The starting design is an antibody Fv that sits with both variable domains against a bacterial DUF2442 domain-containing protein. Its structures and all the outcomes that follow come from prediction, with nothing measured in the laboratory.

Target sequence: MLRGQLPTSALAKSVAFDDSMMHVTLIDGRVISVPILWFPLLRDATSEQRKKYEIGGGGISLHWEDIDEDISVAGLMAGADMNSL

Starting design: VH: DVQLQESGPSLVKPSQTLSLTCSVTGDSITSLKWSWIRKFPGNRLEYMGYVSFKGSAYYNPSLKSRISITRDTSKNQYYLDLNSVTTEDTATYYCANRNLFYWGQGTLVTVSA VL: DIVLTQSPATLSVTPGNSVSLSCRASQSVSLYLHWYQQKSHESPRLLIKAASFLASGIPSRFSGSGSGTDFTLSINSVETEDFGMYFCQQKKSKTKTFGGGTKLEIK

Backbone model:
């Protein structure tokens, strides 16, 4: 089985933050944890701004309208760089 | 790969509405934000605004009384309408994704009597 | 609006030599500064994202540095395909703004 041929199951259910990491919980139970430093707009955001996100496309994307940040969940799964798509 | 292509008239008369279409392939317009940018003679670039993944829009305040950005998800297209144009609106118009990583080829629109 | 001032307006260089292009912001944009190249009759092409990160497919002779208000794009050993316009762009604010550009031309 080739990893690049799997149907994506990378669908976000929720997002949480600690002091250094963003934790994205997927519908299938996995948690993707990435450094907040990879996302300067989230790093510079207040706790209240970080809480104000919306999940797009049934879990394929994350959106923080107030700080103009959008993140592809598939990109996080692939180990994408510190920049959002 | 994501591709964007602008279409619409190349000549518009003053006081009319400039209307452009951006056709997007390789991605759904419902997953990201999609922008319009223009480049004036003399190489000045101006960000015009975007339509969001939910269909709402953000407009550059300098344009907000004249601009509308909308979309049609069934055609995977989004649109620019700029009302009451003058010769100062002559520019090359580009569509692009939110982060401006993918750009269309651009279309020159001349506003002239 | 956040104003980006690029200098010089025109930079003449012999291929093989190195250059640096400046972009200065009227207020801090932290790391939220991108660099684009635009050749005649082409759309802008992303070179550098977030001040210093090379975009996919961009040659390593390009590099970026800076934060806050002062940013630099460097091109080591300029090649003939590098001639054209270079723009900086900030995404700190919702209304993104661009610098006025630097024209890189053959000496």
């Amino acid at each position: 089985m080739l990893r690049g041929q799997l149907p994506t199951s990378a669908l976000a259910k929720s997002v949480a933050f600690d002091d250094s990491m963003m934790h994205v919980t997927l519908i299938d139970g996995r948690v993707i944890s990435v450094p907040i430093l990879w996302f300067p707009l989230l790093r510079d955001a207040t706790s209240e701004q970080r809480k104000k996100y919306e999940i797009g496309g049934g879990g394929i994307s994350l959106h923080w309208e107030d700080i103009d940040e959008d993140i592809s969940v598939a990109g996080l799964m692939a180990g994408a760089d510190m920049n959002s798509l | 790969d994501v591709q964007l292509q602008e279409s619409g008239p190349s000549l518009v008369k003053p006081s009319q509405t400039l209307s452009l279409t951006c056709s997007v392939t390789g991605d759904s317009i419902t997953s990201l934000k999609w922008s319009w940018i223009r480049k004036f003679p003399g190489n000045r670039l101006e960000y015009m605004g975007y339509v969001s993944f939910k269909g709402s829009a953000y407009y550059n305040p300098s344009l907000k009384s004249r601009i509308s950005i909308t979309r049609d998800t069934s055609k995977n297209q989004y649109y620019l309408d700029l009302n009451s144009v003058t010769t100062e609106d002559t520019a090359t118009y580009y569509c692009a994704n939110r982060n401006l990583f993918y750009w269309g080829q651009g279309t020159l629109v001349t506003v002239s009597a | 609006d956040i104003v980006l001032t690029q200098s010089p307006a025109t930079l003449s260089v012999t291929p093989g030599n190195s250059v640096s292009l400046s972009c200065r912001a009227s207020q801090s944009v932290s790391l939220y500064l991108h660099w684009y190249q635009q050749k005649s009759h082409e759309s802008p092409r992303l070179l550098i994202k977030a001040a210093s990160f090379l975009a996919s497919g961009i040659p390593s002779r390009f590099s970026g540095s800076g934060s806050g208000t002062d940013f630099t794009l460097s091109i080591n050993s300029v090649e003939t395909e590098d001639f054209g316009m270079y723009f900086c762009q900030q995404k700190k604010s919702k209304t993104k703004t661009f610098g006025g550009g630097t024209k890189l031309e053959i000496k």

Heavy- and light-chain residues carry the prefixes H: and L:, target residues carry none, and numbering runs sequentially along each chain. H:Lys33, H:Arg98, L:Lys94 and L:Lys96 form salt bridges with an acidic patch made of Glu65, Asp68, Glu69 and Asp70. Nearby, H:Tyr50 hydrogen-bonds to Glu65, and H:Phe53 lies across Glu54, Gly56 and His63. H:Asn99 reaches the target's tail at Ser84 and Leu85, while L:Tyr32 rests against a short helix at Pro40 and Leu41. Each trial modifies the best design so far, which we call the reference.

The first trial, H:Ser31→Asp/H:Asn99→Pro/L:Leu31→Asp, ranks better than the start and becomes the reference. Where leucine only brushed Arg43, L:Asp31 forms a salt bridge, a plausible gain despite the like charge of nearby Asp44. H:Asp31 keeps the contact with Ile60, and H:Pro99 gives up the hydrogen bonds to the tail. We cannot separate their contributions.

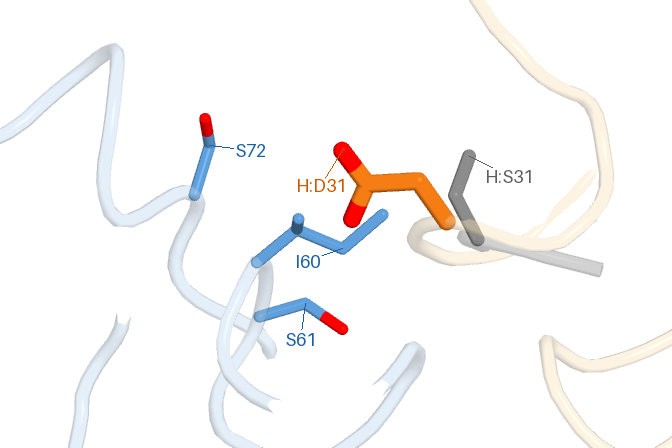
H:Ser31→Asp beside Ile60, Ser61 and Ser72, with the old side chain gray, the new one orange and the target's residues blue. Only one of the repeated predictions is pictured each time, with dashes for its possible hydrogen bonds; the discussion ignores those that don't recur across predictions.

With H:Lys33→Tyr/H:Arg98→Tyr/L:Ser30→His, the design falls far behind, and the model cannot place it with confidence. H:Lys33 had bridged Asp68 and Asp70, whereas the other two residues made only glancing contacts. Trading positive charges for bulky neutral rings probably suits the acidic patch poorly.

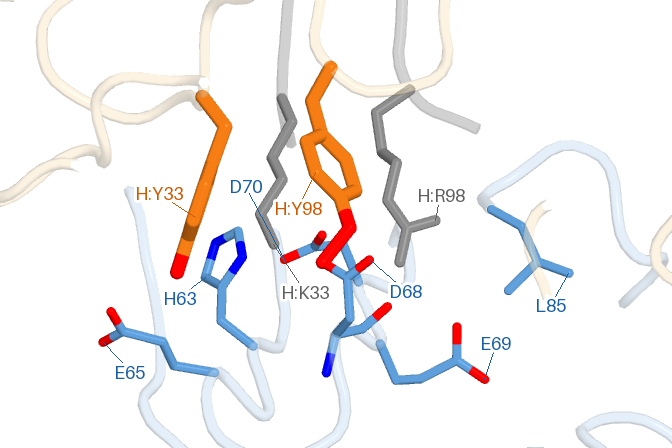
H:Arg98→Tyr and H:Lys33→Tyr near Glu65, Asp68, Glu69 and Asp70.

H:Asp31→Gln/H:Lys54→His/H:Tyr102→Thr ranks about the same, so the reference stays. Glutamine still touches Ile60, histidine hydrogen-bonds to Glu54 in place of a salt bridge, and neither residue at H:102 engages the target steadily. A polar partner for Glu54 may be enough.

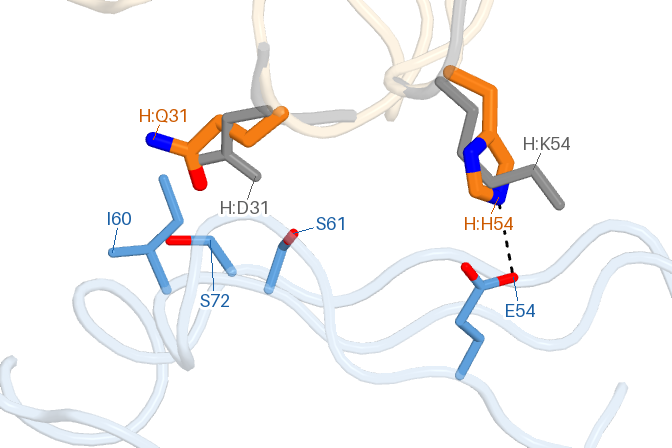
H:Asp31→Gln and H:Lys54→His with Glu54, Ile60, Ser61 and Ser72.

Next, H:Asp27→Tyr/H:Lys33→Arg/H:Phe53→Leu comes out far ahead in the prediction, and all three are carried forward. In a shifted pose, H:Tyr27 lies against Ile60 and Leu85, hydrophobic side chains that the aspartate never held. The broad guanidinium group of H:Arg33 reaches Glu65 as well as Asp68 and Asp70. The smaller H:Leu53 leaves Gly56 but keeps Glu54 and His63, and H:Asp31 gains backbone hydrogen bonds with Ser61 and His63. Better hydrophobic cover and charge pairing could both contribute.

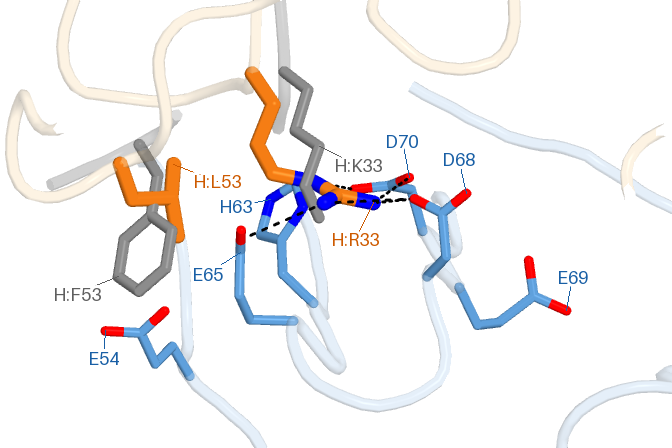
H:Lys33→Arg and H:Phe53→Leu near Glu54, His63, Glu65, Asp68 and Asp70, with the old binder laid onto the new pose.

H:Arg33→Glu/H:Pro99→Tyr is far less likely to bind, by the model, which finds no reliable placement. Glutamate would face the very carboxylates that arginine paired with, so repulsion is a likely cause. Tyrosine may also crowd the spot where proline has settled against Asp70, Ser84 and Leu85.

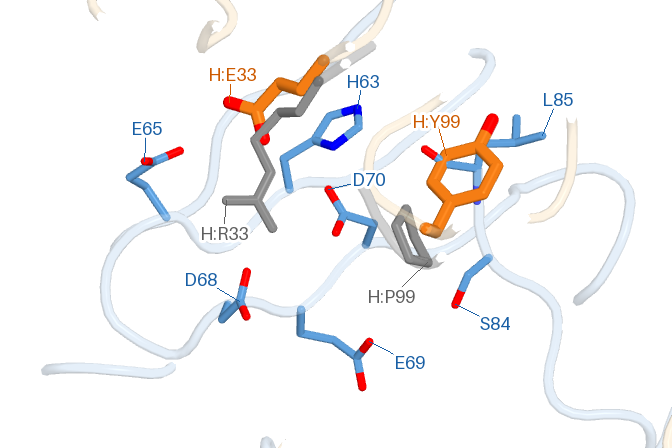
H:Arg33→Glu and H:Pro99→Tyr laid onto the earlier design's pose, near Glu65, Asp68, Asp70 and Leu85.

The trial of H:Arg33→Gly/H:Phe101→Ile/L:Asp31→Glu ranks far worse. H:Ile101 still touches Ser84 and L:Glu31 still bridges Arg43, but glycine has no side chain to offer the acidic patch. L:Lys91 also loses a salt bridge with Glu69. The missing arginine is the leading suspect, suggesting that merely avoiding repulsion here is insufficient.

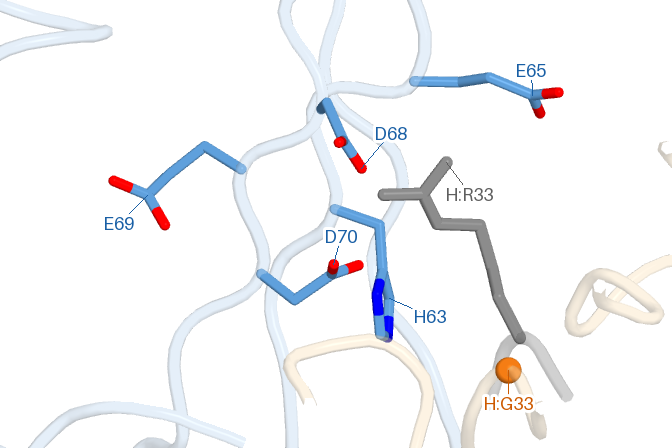
H:Arg33→Gly facing His63, Glu65, Asp68, Glu69 and Asp70.

H:Leu53→Tyr/L:Asp31→Pro/L:Tyr32→Phe lands far behind the reference. At the helix, proline gives up the salt bridge with Arg43, and phenylalanine lacks the hydroxyl that bonded to Asp44. H:Tyr53 gains a hydrogen bond to Glu54, but the pose moves and H:Tyr27 leaves Ile60. The polar losses and the larger ring may each be costly.

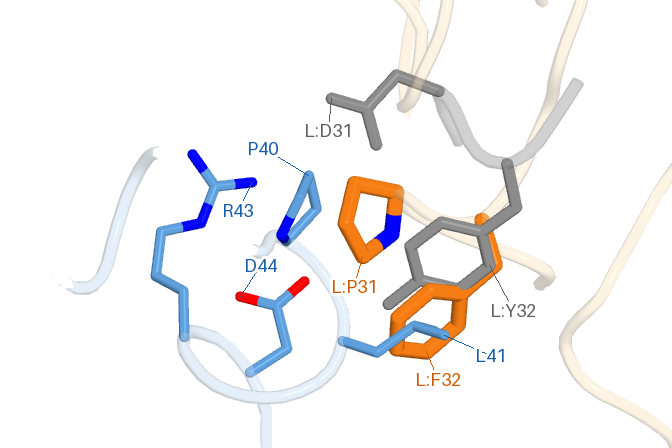
L:Tyr32→Phe and L:Asp31→Pro beside Pro40, Leu41, Arg43 and Asp44.

For H:Asp31→Asn/H:Phe101→Asn, the prediction ranks the design worse. H:Asn31 preserves the existing contacts and adds a hydrogen bond to the backbone of Gly57. H:Asn101, however, loses touch with Ser84, as does H:Pro99, while H:Tyr27 and H:Leu32 let go of Leu85. The phenylalanine may help the binder hold the tail.

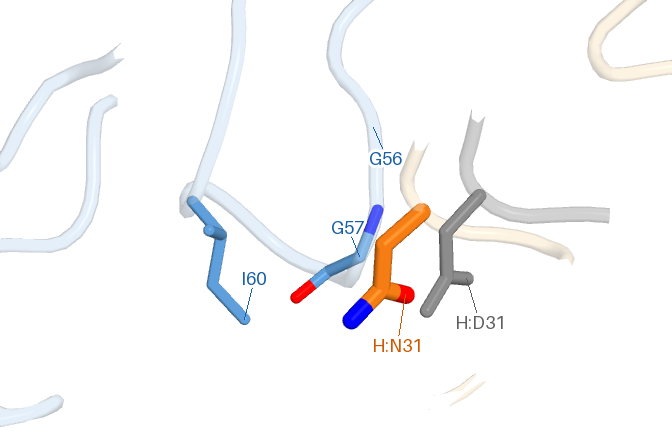
H:Asp31→Asn next to Gly56, Gly57 and Ile60.

H:Arg33→Phe/H:Leu53→Tyr/H:Pro99→Ser ranks far worse. Phenylalanine touches His63 and Asp70 but cannot replace the arginine's salt bridges. Tyrosine again bonds to Glu54, serine bonds to the backbone of Ser84, and H:Arg98 picks up Asp70. These gains apparently fail to offset the losses, which include the hydrogen bond from H:Tyr50 to Glu65.

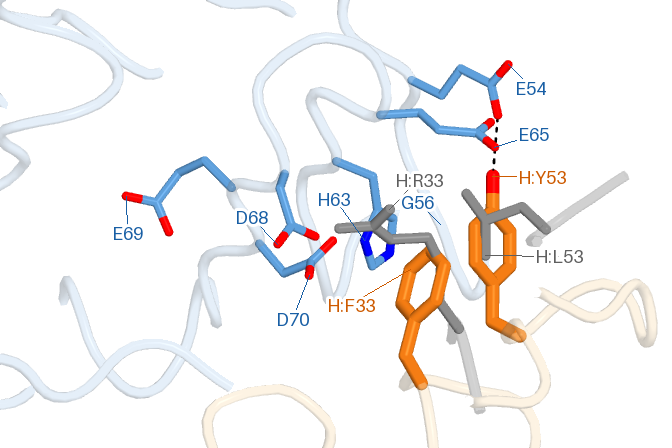
H:Arg33→Phe and H:Leu53→Tyr with Glu54, His63, Glu65, Asp68 and Asp70.

H:Asp31→Ser/L:Tyr32→Lys comes out roughly level and is not adopted. Serine keeps the backbone hydrogen bonds with Ser61 and His63, which may explain why the side chain here can vary. Lysine leaves Pro40 but stays against Leu41 and turns the hydrogen bond with Asp44 into a salt bridge, seemingly an even trade.

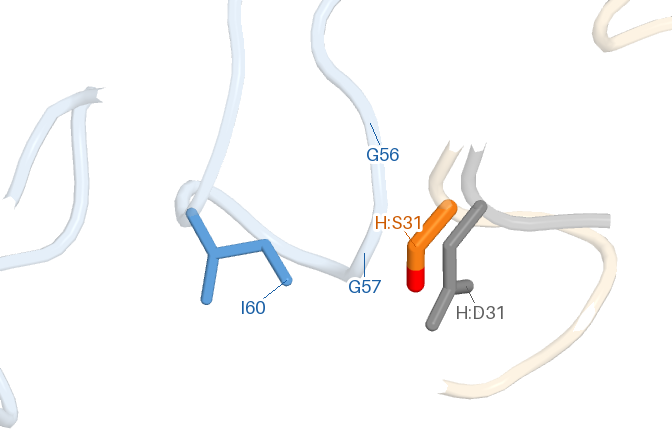
H:Asp31→Ser alongside Gly56, Gly57 and Ile60.

By the model, H:Tyr27→Trp/H:Arg98→Gln/L:Asp31→Val is much less likely to bind. Tryptophan keeps Ile60 but misses Leu85, glutamine gives up a salt bridge with Asp68, and valine cannot pair with Arg43. With separate parts of the interface all losing something, no single replacement can take the blame.

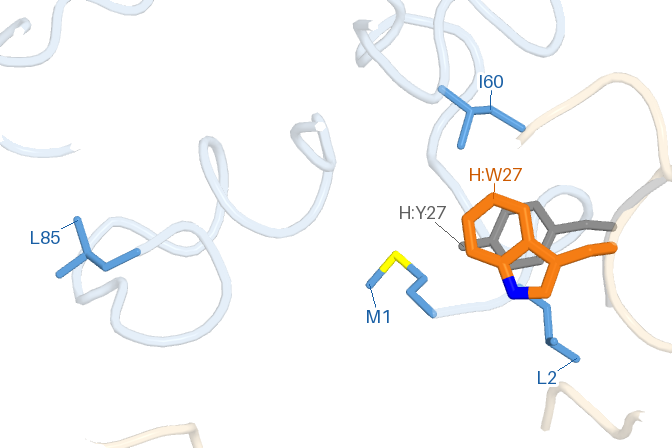
H:Tyr27→Trp with Met1, Leu2, Ile60 and Leu85.

H:Tyr27→Asp/L:Lys94→Arg comes out behind. Either basic residue at L:94 only skims Glu65. The restored aspartate, though, hardly reaches Ile60 and loses Leu85, and H:Pro99 slips off the tail. This supports the inference that tyrosine helps by covering those hydrophobic side chains.

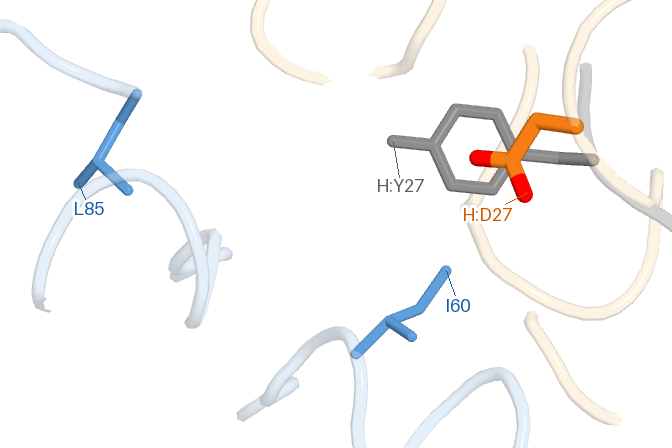
H:Tyr27→Asp near Ile60 and Leu85.

With H:Tyr50→Leu/H:Ser52→Gly, the design ranks far worse. Tyrosine both leaned on Glu65 and hydrogen-bonded to it, and leucine does neither. Position H:52 only grazes Glu65 before and after, although glycine could loosen the loop. The pose shifts and contacts with the tail fall away, so H:Tyr50 may help position the whole binder.

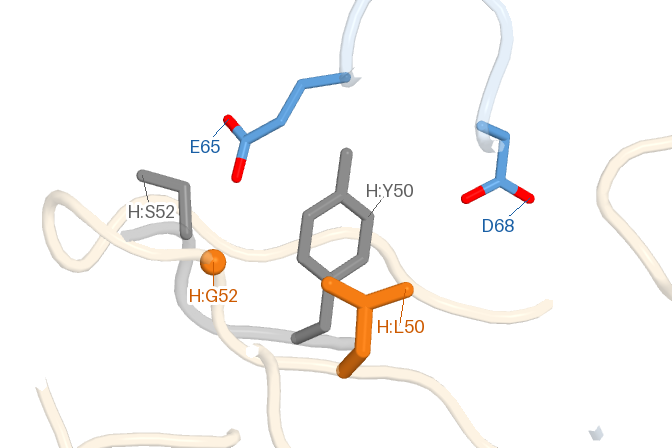
H:Tyr50→Leu and H:Ser52→Gly by Glu65 and Asp68.

H:Arg98→Ala/L:Lys91→Arg ranks better, and this pair enters the reference. Alanine gives up the salt bridge with Asp68, while L:Arg91 forms one, shedding the lysine's contacts with Leu41 and Glu69. H:Asn97 gains a hydrogen bond to the backbone of Ser84, and H:Arg33 loses Glu65. The contacts alone do not explain the improvement, but Asp68 may simply be better approached from the light chain.

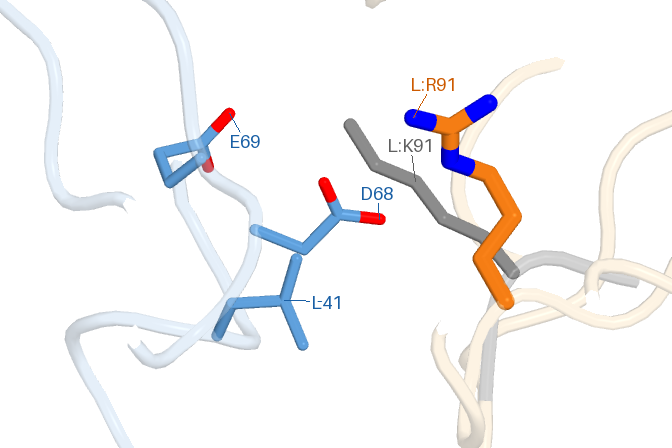
L:Lys91→Arg with Leu41, Asp68 and Glu69.

H:Arg33→Ile/H:Pro99→Ser/H:Phe101→Asp falls far behind this new reference. Isoleucine touches His63 instead of bridging Asp68 and Asp70, serine loses Ser84 and Leu85, and aspartate leaves Asn83. The pose moves, probably because both the acidic patch and the tail have lost partners.

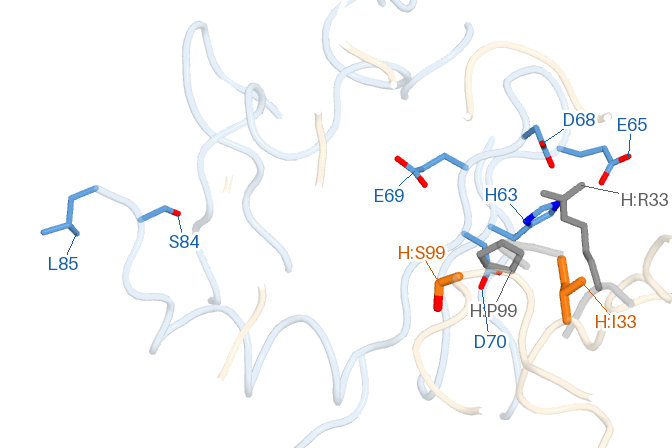
H:Arg33→Ile and H:Pro99→Ser near His63, Asp68, Asp70, Ser84 and Leu85.

H:Leu53→Phe/H:Pro99→Asn/H:Phe101→Asp also ranks far worse. Phenylalanine spreads over Glu54, Gly56 and His63, but H:Asn99 no longer holds the tail and H:Asp101 finds no lasting partner. H:Tyr27 and H:Leu32 lose Leu85 too. H:Arg33 is still present, so it evidently cannot sustain the ranking alone.

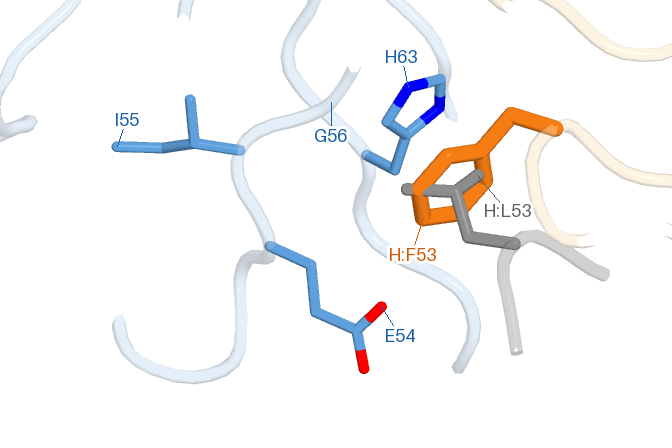
H:Leu53→Phe against Glu54, Ile55, Gly56 and His63.

H:Pro99→Gln/H:Phe101→Leu/H:Tyr102→Lys comes out far behind in the prediction. Glutamine keeps only Asp70, leucine loses the contact with Asn83, and lysine loses the hydrogen bond to it. The pose shifts and Leu85 is released again. The rigid proline and neighbouring aromatic rings may together shape this heavy-chain loop to fit the tail.

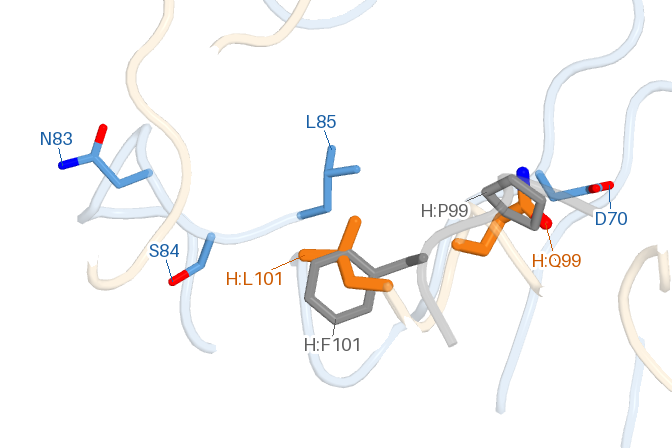
H:Pro99→Gln and H:Phe101→Leu with Asp70, Asn83, Ser84 and Leu85.

The best design overall is therefore the one completed by H:Arg98→Ala/L:Lys91→Arg. It also retains H:Tyr27, H:Asp31, H:Arg33, H:Leu53, H:Pro99 and L:Asp31 from earlier trials. It ranks far better than the start and its interface is confidently predicted, though whether it really binds is unknown.

Final design: VH: DVQLQESGPSLVKPSQTLSLTCSVTGYSITDLRWSWIRKFPGNRLEYMGYVSLKGSAYYNPSLKSRISITRDTSKNQYYLDLNSVTTEDTATYYCANAPLFYWGQGTLVTVSA VL: DIVLTQSPATLSVTPGNSVSLSCRASQSVSDYLHWYQQKSHESPRLLIKAASFLASGIPSRFSGSGSGTDFTLSINSVETEDFGMYFCQQRKSKTKTFGGGTKLEIK

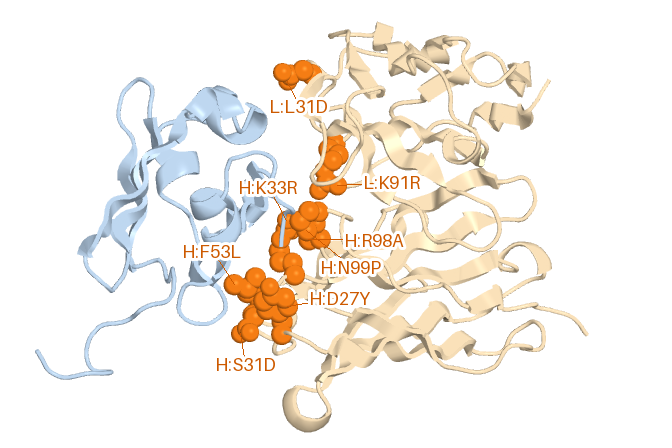
The whole final complex, with the target pale blue, the binder pale orange and side chains that differ from the start as orange spheres.

So what does this target want? Bearing in mind that replacements always came in groups, the predictions favor well-placed positive charge at the acidic patch: arginine at H:33 for Asp68 and Asp70, supported by L:Arg91 and L:Lys96, with tyrosine at H:50 for Glu65. With L:Arg91 present, H:98 can be small and neutral. They also favor a close hold on the tail, with H:Tyr27 spanning Ile60 and Leu85, H:Leu32 and H:Pro99 against Leu85, and aromatic residues at H:101 and H:102 beside Asn83. At the helix, the preference is for an acid at L:31 facing Arg43 and a hydrogen-bond donor at L:32 facing Asp44. Small polar residues appear interchangeable at H:31.

The predictions argue against neutral or acidic side chains at H:33, removing the acid at L:31 or the tyrosine at H:50, and perhaps an aromatic ring in place of H:Leu53. They also discourage changes around H:Pro99 and H:Phe101 that let the target's tail slip away.